# Mutating a nanobody against a MaoC-like domain-containing protein

The target is a MaoC-like domain-containing protein from Myxococcia.

Target sequence: MSDAAARALYYEDVEVGRELASGWYEVGRDEIVEYARRWDPFDFHLDEQAARNSIFGGLAACAAHVFAINSRLSHDLPGGPFALVAGLGGDGLALLAPVRAGARVRLVRRFLEARVSKKRPEAGVVRFEDRLETPEGETLFRTSGSVLLRRRDAGASTRT

Starting nanobody, numbered sequentially along its chain: QVQLVESGGGSVQAGGSLRLSCAASGTISSIYMIGWFRQAPGKEREGVAALYLVGGFTYYADSVKGRFTVSLDNAKNTVYLQMNSLKPEDTALYYCAAYVPERLPGGIKRALYYWGQGTQVTVSA

A model of the two together, with the target as the first chain:
């Protein structure tokens, strides 16, 4: 049994307006090509010459891969993974600049809203915004989402 | 077969705005992405912005980020490029292009482009 459940982010751990950040992640060239070959195999994500001739002007991660990086880095946020009951959808996705081979990115999550669910009072609804940013502060990707998070049990002070 | 018709080009002073339209017809269900390109005199054609028709992802070149916005009107099968804060260096012939995948051996896809005729944008100092 892993410690993931014991270190999960519960509804009560959410502070509206707070930002959490992951560590830095380098997006490798081989990673870009391997992901695209499997999931979005357009030549402009696979071959540098084709990419130079494309709207991207050079090899860049496909949009699905950028979202996958966002999802992967969400597991590196302080406090551990969500104590998730359910995903509730999102407000959209924006790829604001290409994510090129060698780019360094981190995830910053900002909590926008939190309320106890009337339908499921053992959980709360949390809304957040995610961005992938460079060390220079440029945002490359943005999305938002809502989740239903578990609330802690009564008397949780004995929990470790 | 996909046909694209651009409109909305014109002359404007620096700092001004224009909205370009790209109306698509034909076998539009085959289109993966619609992109905007531009070509200034004496320069190579460059990508400006794109919209993925599934998922609504957008892409922008660094030179236009924050100033240009791409959007879709599904009912009219029309993609718009809203261009704000225009600069003289934005002067170019603007084309829209529809990306249609061509399946190659090995599961690889090549983007076939269907091009509009272009619409001129001129930005005066």
């Amino acid at each position: 049994m892993s410690d993931a459940a014991a270190r999960a982010l519960y509804y009560e751990d959410v502070e509206v307006g707070r930002e959490l950040a992951s560590g830095w992640y380098e997006v490798g060239r081989d990673e870009i090509v391997e992901y695209a070959r499997r999931w979005d195999p357009f030549d402009f994500h696979l071959d540098e010459q084709a990419a130079r001739n494309s709207i991207f002007g050079g090899l860049a991660a496909c949009a699905a891969h950028v979202f996958a990086i966002n999802s992967r880095l969400s597991h590196d946020l302080p406090g551990g993974p969500f104590a998730l009951v359910a995903g509730l959808g999102g407000d959209g996705l924006a790829l604001l600049a290409p994510v090129r081979a060698g780019a360094r990115v981190r995830l910053v999550r900002r909590f926008l809203e939190a309320r106890v669910s009337k339908k499921r009072p053992e959980a709360g609804v949390v809304r957040f915004e995610d961005r992938l940013e460079t060390p220079e502060g440029e945002t490359l990707f943005r999305t938002s989402g809502s989740v239903l998070l578990r609330r802690r049990d009564a008397g949780a002070s004995t929990r470790t | 077969q996909v046909q694209l018709v651009e409109s909305g080009g014109g002359s404007v002073q620096a700092g001004g705005s224009l909205r370009l339209s790209c109306a698509a017809s034909g076998t539009i269900s085959s289109i993966y992405m619609i992109g905007w390109f531009r070509q200034a005199p004496g320069k190579e054609r460059e990508g400006v912005a794109a919209l993925y028709l599934v998922g609504g992802f957008t892409y922008y070149a660094d030179s236009v980020k924050g100033r240009f916005t791409v959007s879709l009107d599904n009912a009219k099968n029309t993609v718009y490029l809203q261009m704000n804060s225009l600069k003289p260096e934005d002067t170019a012939l603007y084309y829209c292009a529809a990306y249609v995948p061509e399946r190659l051996p090995g599961g690889i896809k090549r983007a076939l482009y269907y091009w509009g005729q272009g619409t001129q944008v001129t930005v005066s100092a």

All structures and binding changes described here are computed predictions, not laboratory measurements.

## 1. P101L

P101L, in the nanobody's CDR3 loop, is predicted to weaken binding. Pro101 rests against the target's Phe42, and with leucine there the nanobody cannot be placed on the target with confidence. Proline restricts the backbone, so it may hold the loop in a useful shape. The starting design remains the current lead.

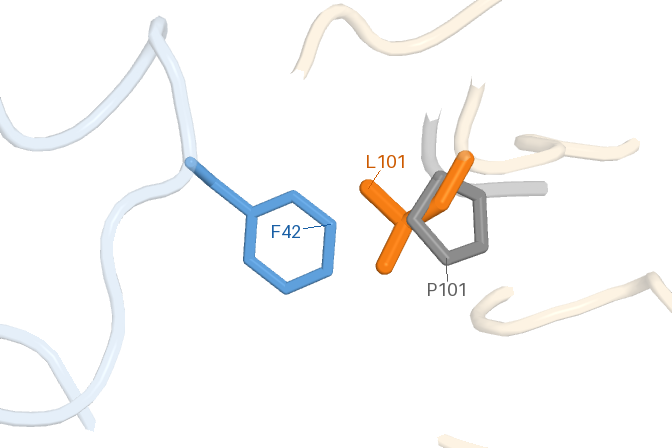
P101L beside target Phe42, with the old side chain in gray, the new one in orange and the target in blue. Dashes in these pictures mark polar contacts in a single prediction; the discussion ignores those that don't recur across predictions.

## 2. V54T and K109L

Together, V54T in CDR2 and K109L in CDR3 are predicted to strengthen binding, and this mutant becomes the current lead. Binder position 54 has no consistent target contact before or after. Leu109 keeps the lysine's main-chain hydrogen bonds to target Pro41 and Asp43 and its packing against Phe42, and now also packs against Pro41. A nonpolar side chain plausibly suits these two rings, although the pairing prevents crediting either mutation alone.

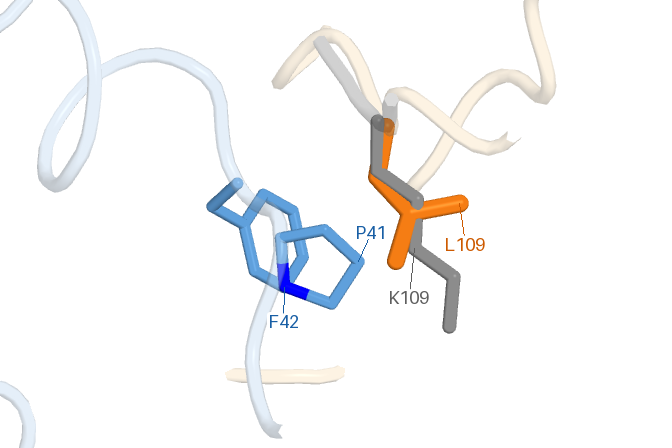
K109L with target Pro41 and Phe42.

## 3. A111G

The CDR3 mutation A111G is predicted to be helpful and is carried forward. Ala111 lies against target Phe42 and Phe44, whereas glycine makes a backbone hydrogen bond to target Asp43. Its flexibility may let the loop settle differently.

Other contacts shift too. Binder Met33 now meets target Ile55, binder Tyr99 meets Phe42, and binder Lys65 hydrogen-bonds to the backbone of target Leu96. In exchange, binder Tyr32 and Tyr99 lose their respective hydrogen bonds to target Asp40 and the Ile55 backbone, and binder Phe57 leaves target Ala63.

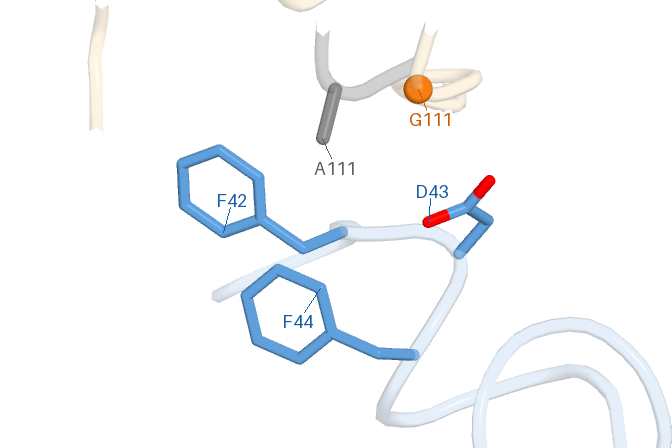
A111G with target Phe42, Asp43 and Phe44.

## 4. Y99I

Y99I, also in CDR3, is predicted to be harmless but no improvement, so the current lead stands. Tyr99 sits against target Phe42 and Phe44 and hydrogen-bonds to Asp43, while isoleucine finds no lasting contact. The hydrogen bonds from binder Lys65 and Gly111 also disappear. Gains in CDR2 may compensate: Tyr52 and Phe57 reach target Ala63, and binder Thr58 forms a main-chain hydrogen bond with target Leu95.

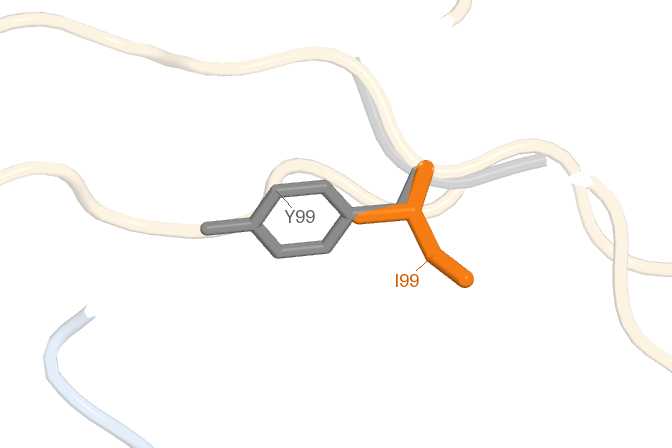
Y99I, with the old binder overlaid on the new pose and no target residue near enough to draw.

## 5. F57Y and R110K

Combining F57Y in CDR2 with R110K in CDR3 leaves predicted binding about the same, and neither is kept. Phe57 packs against target Leu95, while the more polar tyrosine only grazes target Leu93. Binder position 110 stays positively charged and in marginal contact with target Asp43. Both positions appear to tolerate these conservative changes.

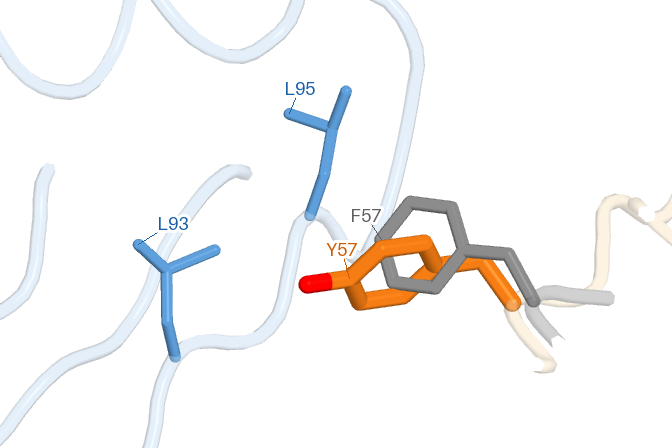
F57Y with target Leu93 and Leu95.

## 6. I108V

I108V in CDR3 is predicted to be neutral, and the current lead keeps isoleucine. Valine is one carbon smaller but still reaches target Leu46, suggesting that either branched side chain satisfies this hydrophobic contact.

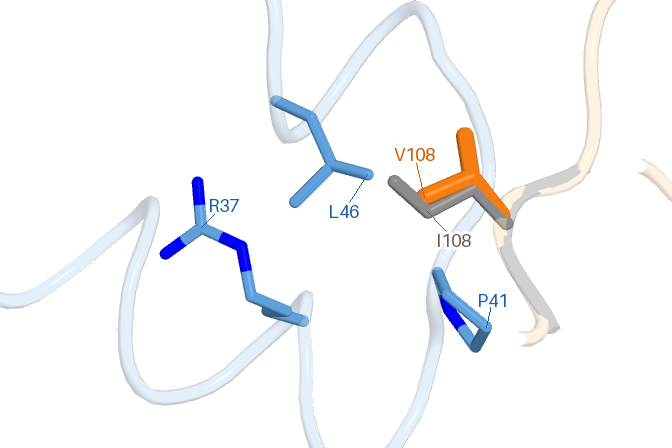
I108V with target Arg37, Pro41 and Leu46.

## 7. A50L and L109H

The mutant with A50L in CDR2 and L109H in CDR3 is expected to be a weaker binder and is set aside. Leu50 touches target Ile55 as alanine does, and His109 preserves leucine's backbone hydrogen bonds and its packing against target Pro41 and Phe42. Binder Met33, however, loses contact with Ile55. The larger Leu50 may crowd that area, or histidine may be too polar for its site, but the contacts do not settle which mutation is responsible.

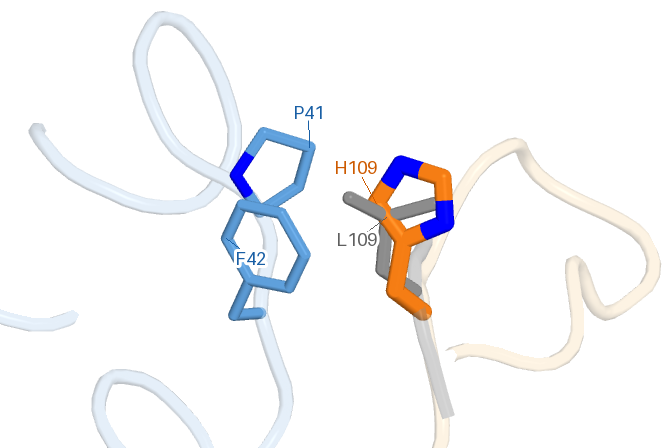
L109H with target Pro41 and Phe42.

## 8. Y99M

Y99M is predicted to be harmful and is dropped. Methionine still lies against target Phe42 and Phe44 but lacks tyrosine's hydrogen bond to Asp43. The hydrogen bonds from binder Lys65 and Gly111 go as well. Y99I shares these losses but gains CDR2 contacts, which may be why it fares better.

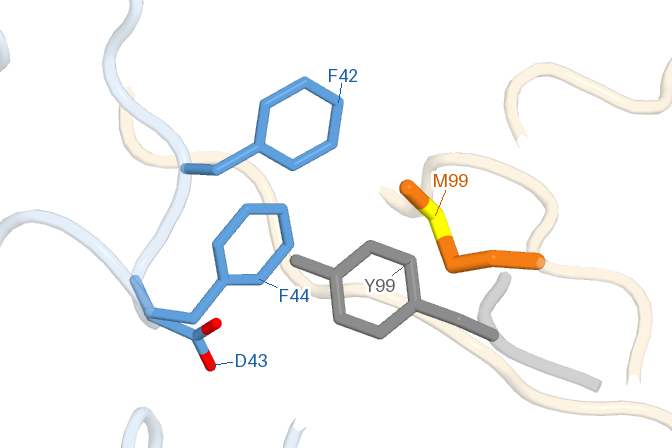
Y99M with target Phe42, Asp43 and Phe44.

## 9. L109D

With L109D, the nanobody is expected to be a much weaker binder, so leucine stays. Leu109 covers target Pro41 and Phe42, whereas the aspartate mutant has no reliable bound arrangement. A negative charge is probably costly against these nonpolar rings, and nearby target Asp43 may repel it.

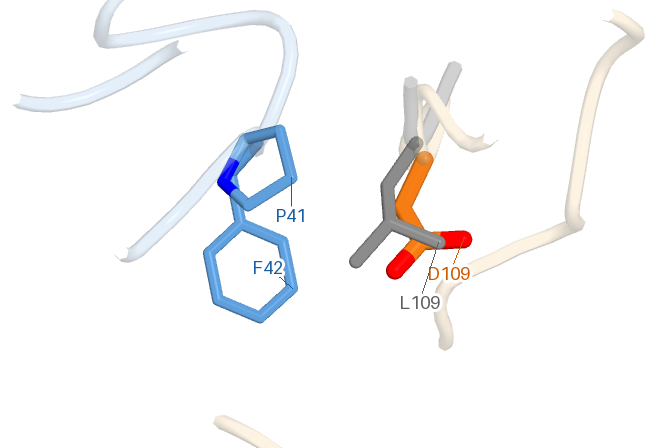
L109D with target Pro41 and Phe42.

## 10. G111N and Y113D

The CDR3 pair G111N and Y113D is predicted to weaken binding greatly and is discarded. In the current lead, Gly111 hydrogen-bonds to target Asp43, and Tyr113 brushes target Asn53, Ser54 and Ile55. The mutant's placement is too uncertain to assign contacts. Asparagine may not fit where glycine outperforms even alanine, but the new charge at binder position 113 could also be to blame.

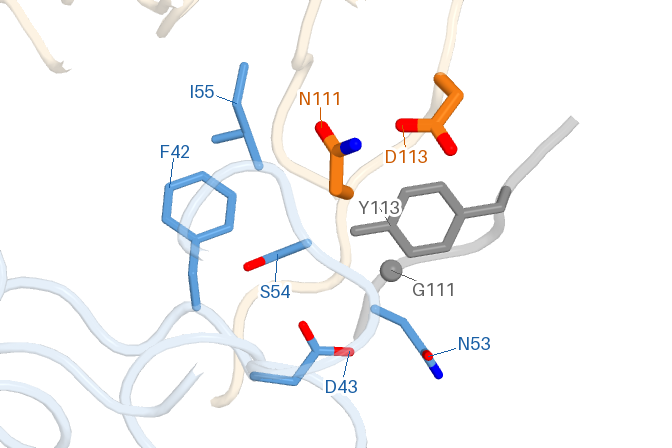
G111N and Y113D with target Phe42, Asp43, Asn53, Ser54 and Ile55.

## 11. Y59F

In CDR2, Y59F is predicted to be harmless, with no gain to displace the current lead. Phenylalanine nestles against target Ile55, Phe56 and Pro98 just as tyrosine does. The ring therefore seems to do the work on this hydrophobic patch, with the hydroxyl dispensable.

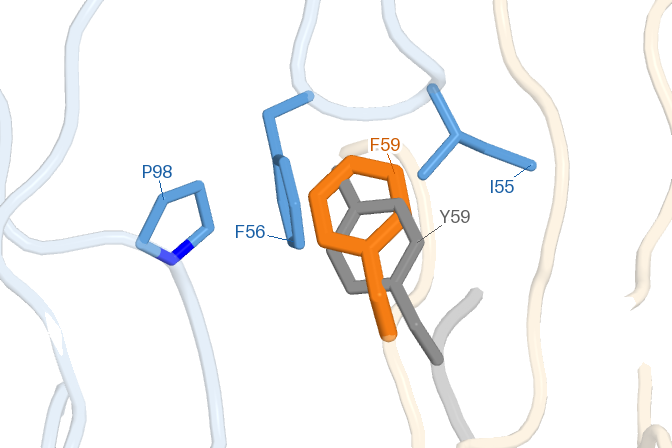
Y59F with target Ile55, Phe56 and Pro98.

## 12. Y99F

Y99F is predicted to be very harmful, and tyrosine is retained. Phenylalanine keeps neither the hydrogen bond to target Asp43 nor steady packing against Phe42 and Phe44. Binder Lys65 and Gly111 again lose their hydrogen bonds, while binder Phe57 gains contact with target Ala63. The hydroxyl may anchor the ring here, yet Y99I manages without one, so the contacts only partly explain so large a drop.

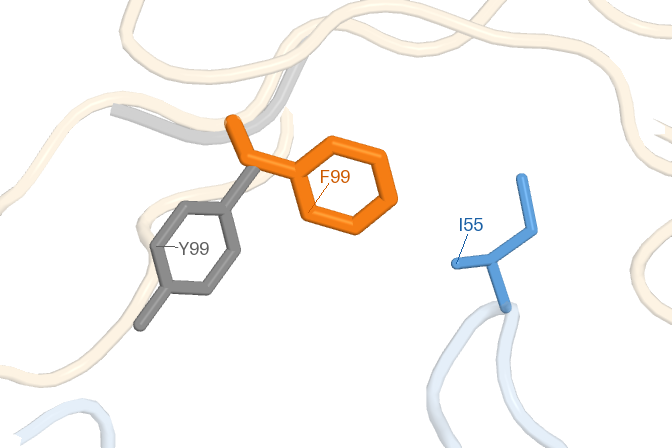
Y99F with target Ile55, the old binder overlaid on the new pose.

## 13. Y52F

Y52F in CDR2 is predicted to strengthen binding and joins the current lead. Tyr52 only skims target Phe56, whereas phenylalanine packs against both Ile55 and Phe56. Binder Phe57 also reaches Phe56, although binder Met33 leaves Ile55 and binder Lys65 loses its hydrogen bond to target Leu96. Removing the hydroxyl probably lets the ring settle into this nonpolar surface without burying a polar group.

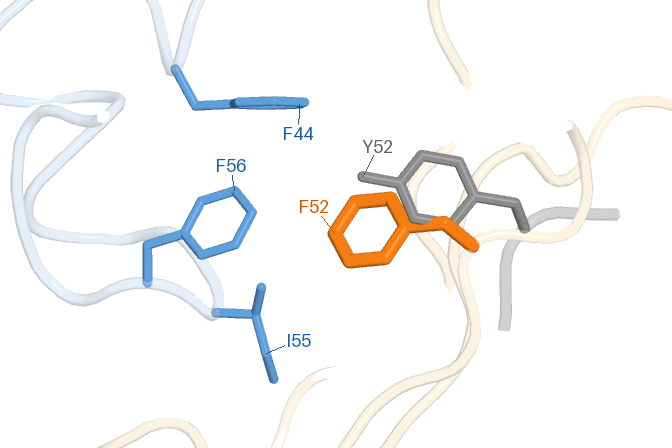
Y52F with target Phe44, Ile55 and Phe56.

## 14. Y59K and Y99F

Pairing Y59K with Y99F is expected to give a much weaker binder, so the current lead is unchanged. Tyr59 covers target Ile55, Phe56 and Pro98, and Tyr99 engages target Phe42, Asp43 and Phe44. With both replaced, no dependable complex emerges. Lysine seems ill suited to a hydrophobic patch, but Y99F alone is very harmful in mutant 12's prediction, so lysine's share is unknown.

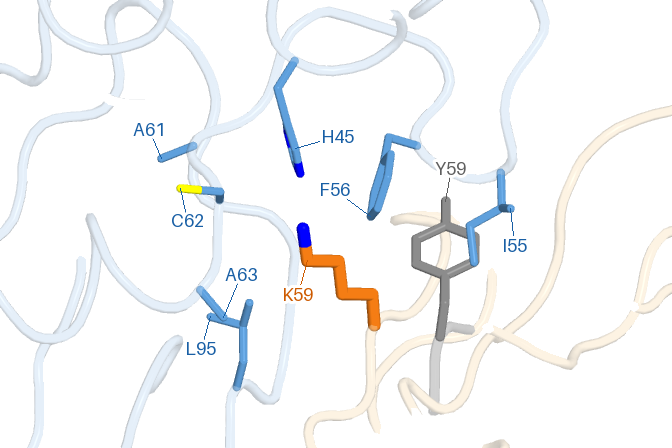
Y59K with nearby target residues, including Ile55, Phe56 and Leu95.

## 15. Y59L

Y59L is predicted to weaken binding and is not adopted. Leucine holds on to target Phe56 and Pro98 but misses Ile55. Binder Phe52 also loses Ile55 and binder Phe57 loses Phe56, though binder Met33 regains Ile55. A broad aromatic ring apparently spans the patch and supports its neighbors better than leucine does.

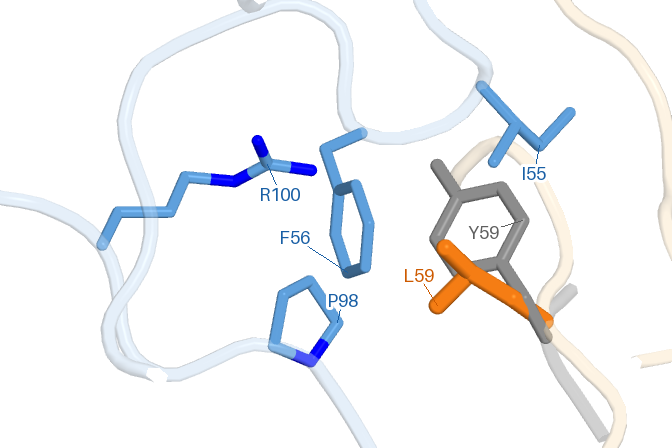
Y59L with target Ile55, Phe56, Pro98 and Arg100.

## The final design

The best design is mutant 13, carrying Y52F, V54T, K109L and A111G. It is expected to be a much stronger binder than the starting nanobody, and its interface is predicted with moderate confidence.

Final sequence: QVQLVESGGGSVQAGGSLRLSCAASGTISSIYMIGWFRQAPGKEREGVAALFLTGGFTYYADSVKGRFTVSLDNAKNTVYLQMNSLKPEDTALYYCAAYVPERLPGGILRGLYYWGQGTQVTVSA

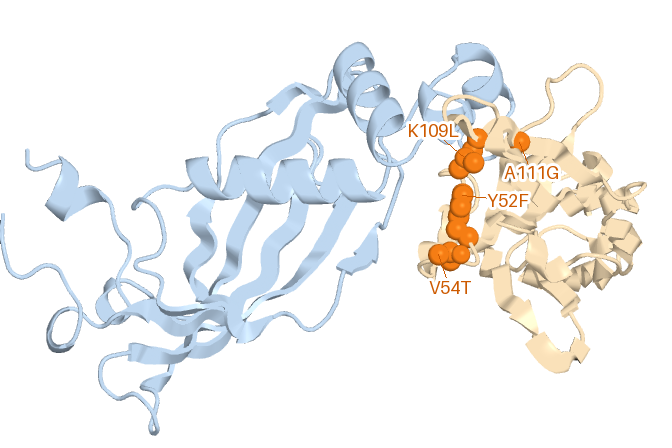
The final complex, with the target in pale blue, the binder in pale orange and side chains that differ from the start as orange spheres.

## What this target wants from a binder

The predictions favor covering two largely hydrophobic patches. At target Pro41 to Phe44, they favor a CDR3 with Pro101, a nonpolar Leu109, a minimal Gly111 and a Tyr99 that hydrogen-bonds to target Asp43. Isoleucine is tolerated at binder position 99 with rearranged contacts, and either isoleucine or valine at 108 serves target Leu46.

At target Ile55, Phe56 and Pro98, they favor aromatic rings from CDR2: phenylalanine at 52, and tyrosine or phenylalanine at 59.

In the binder, they disfavor aspartate at 109, leucine at 59 or 101, methionine or phenylalanine at 99, and the pairs A50L with L109H and G111N with Y113D. Each tyrosine hydroxyl needs judging in its own setting, since removing it is predicted to be helpful at 52, harmless at 59 and very harmful at 99.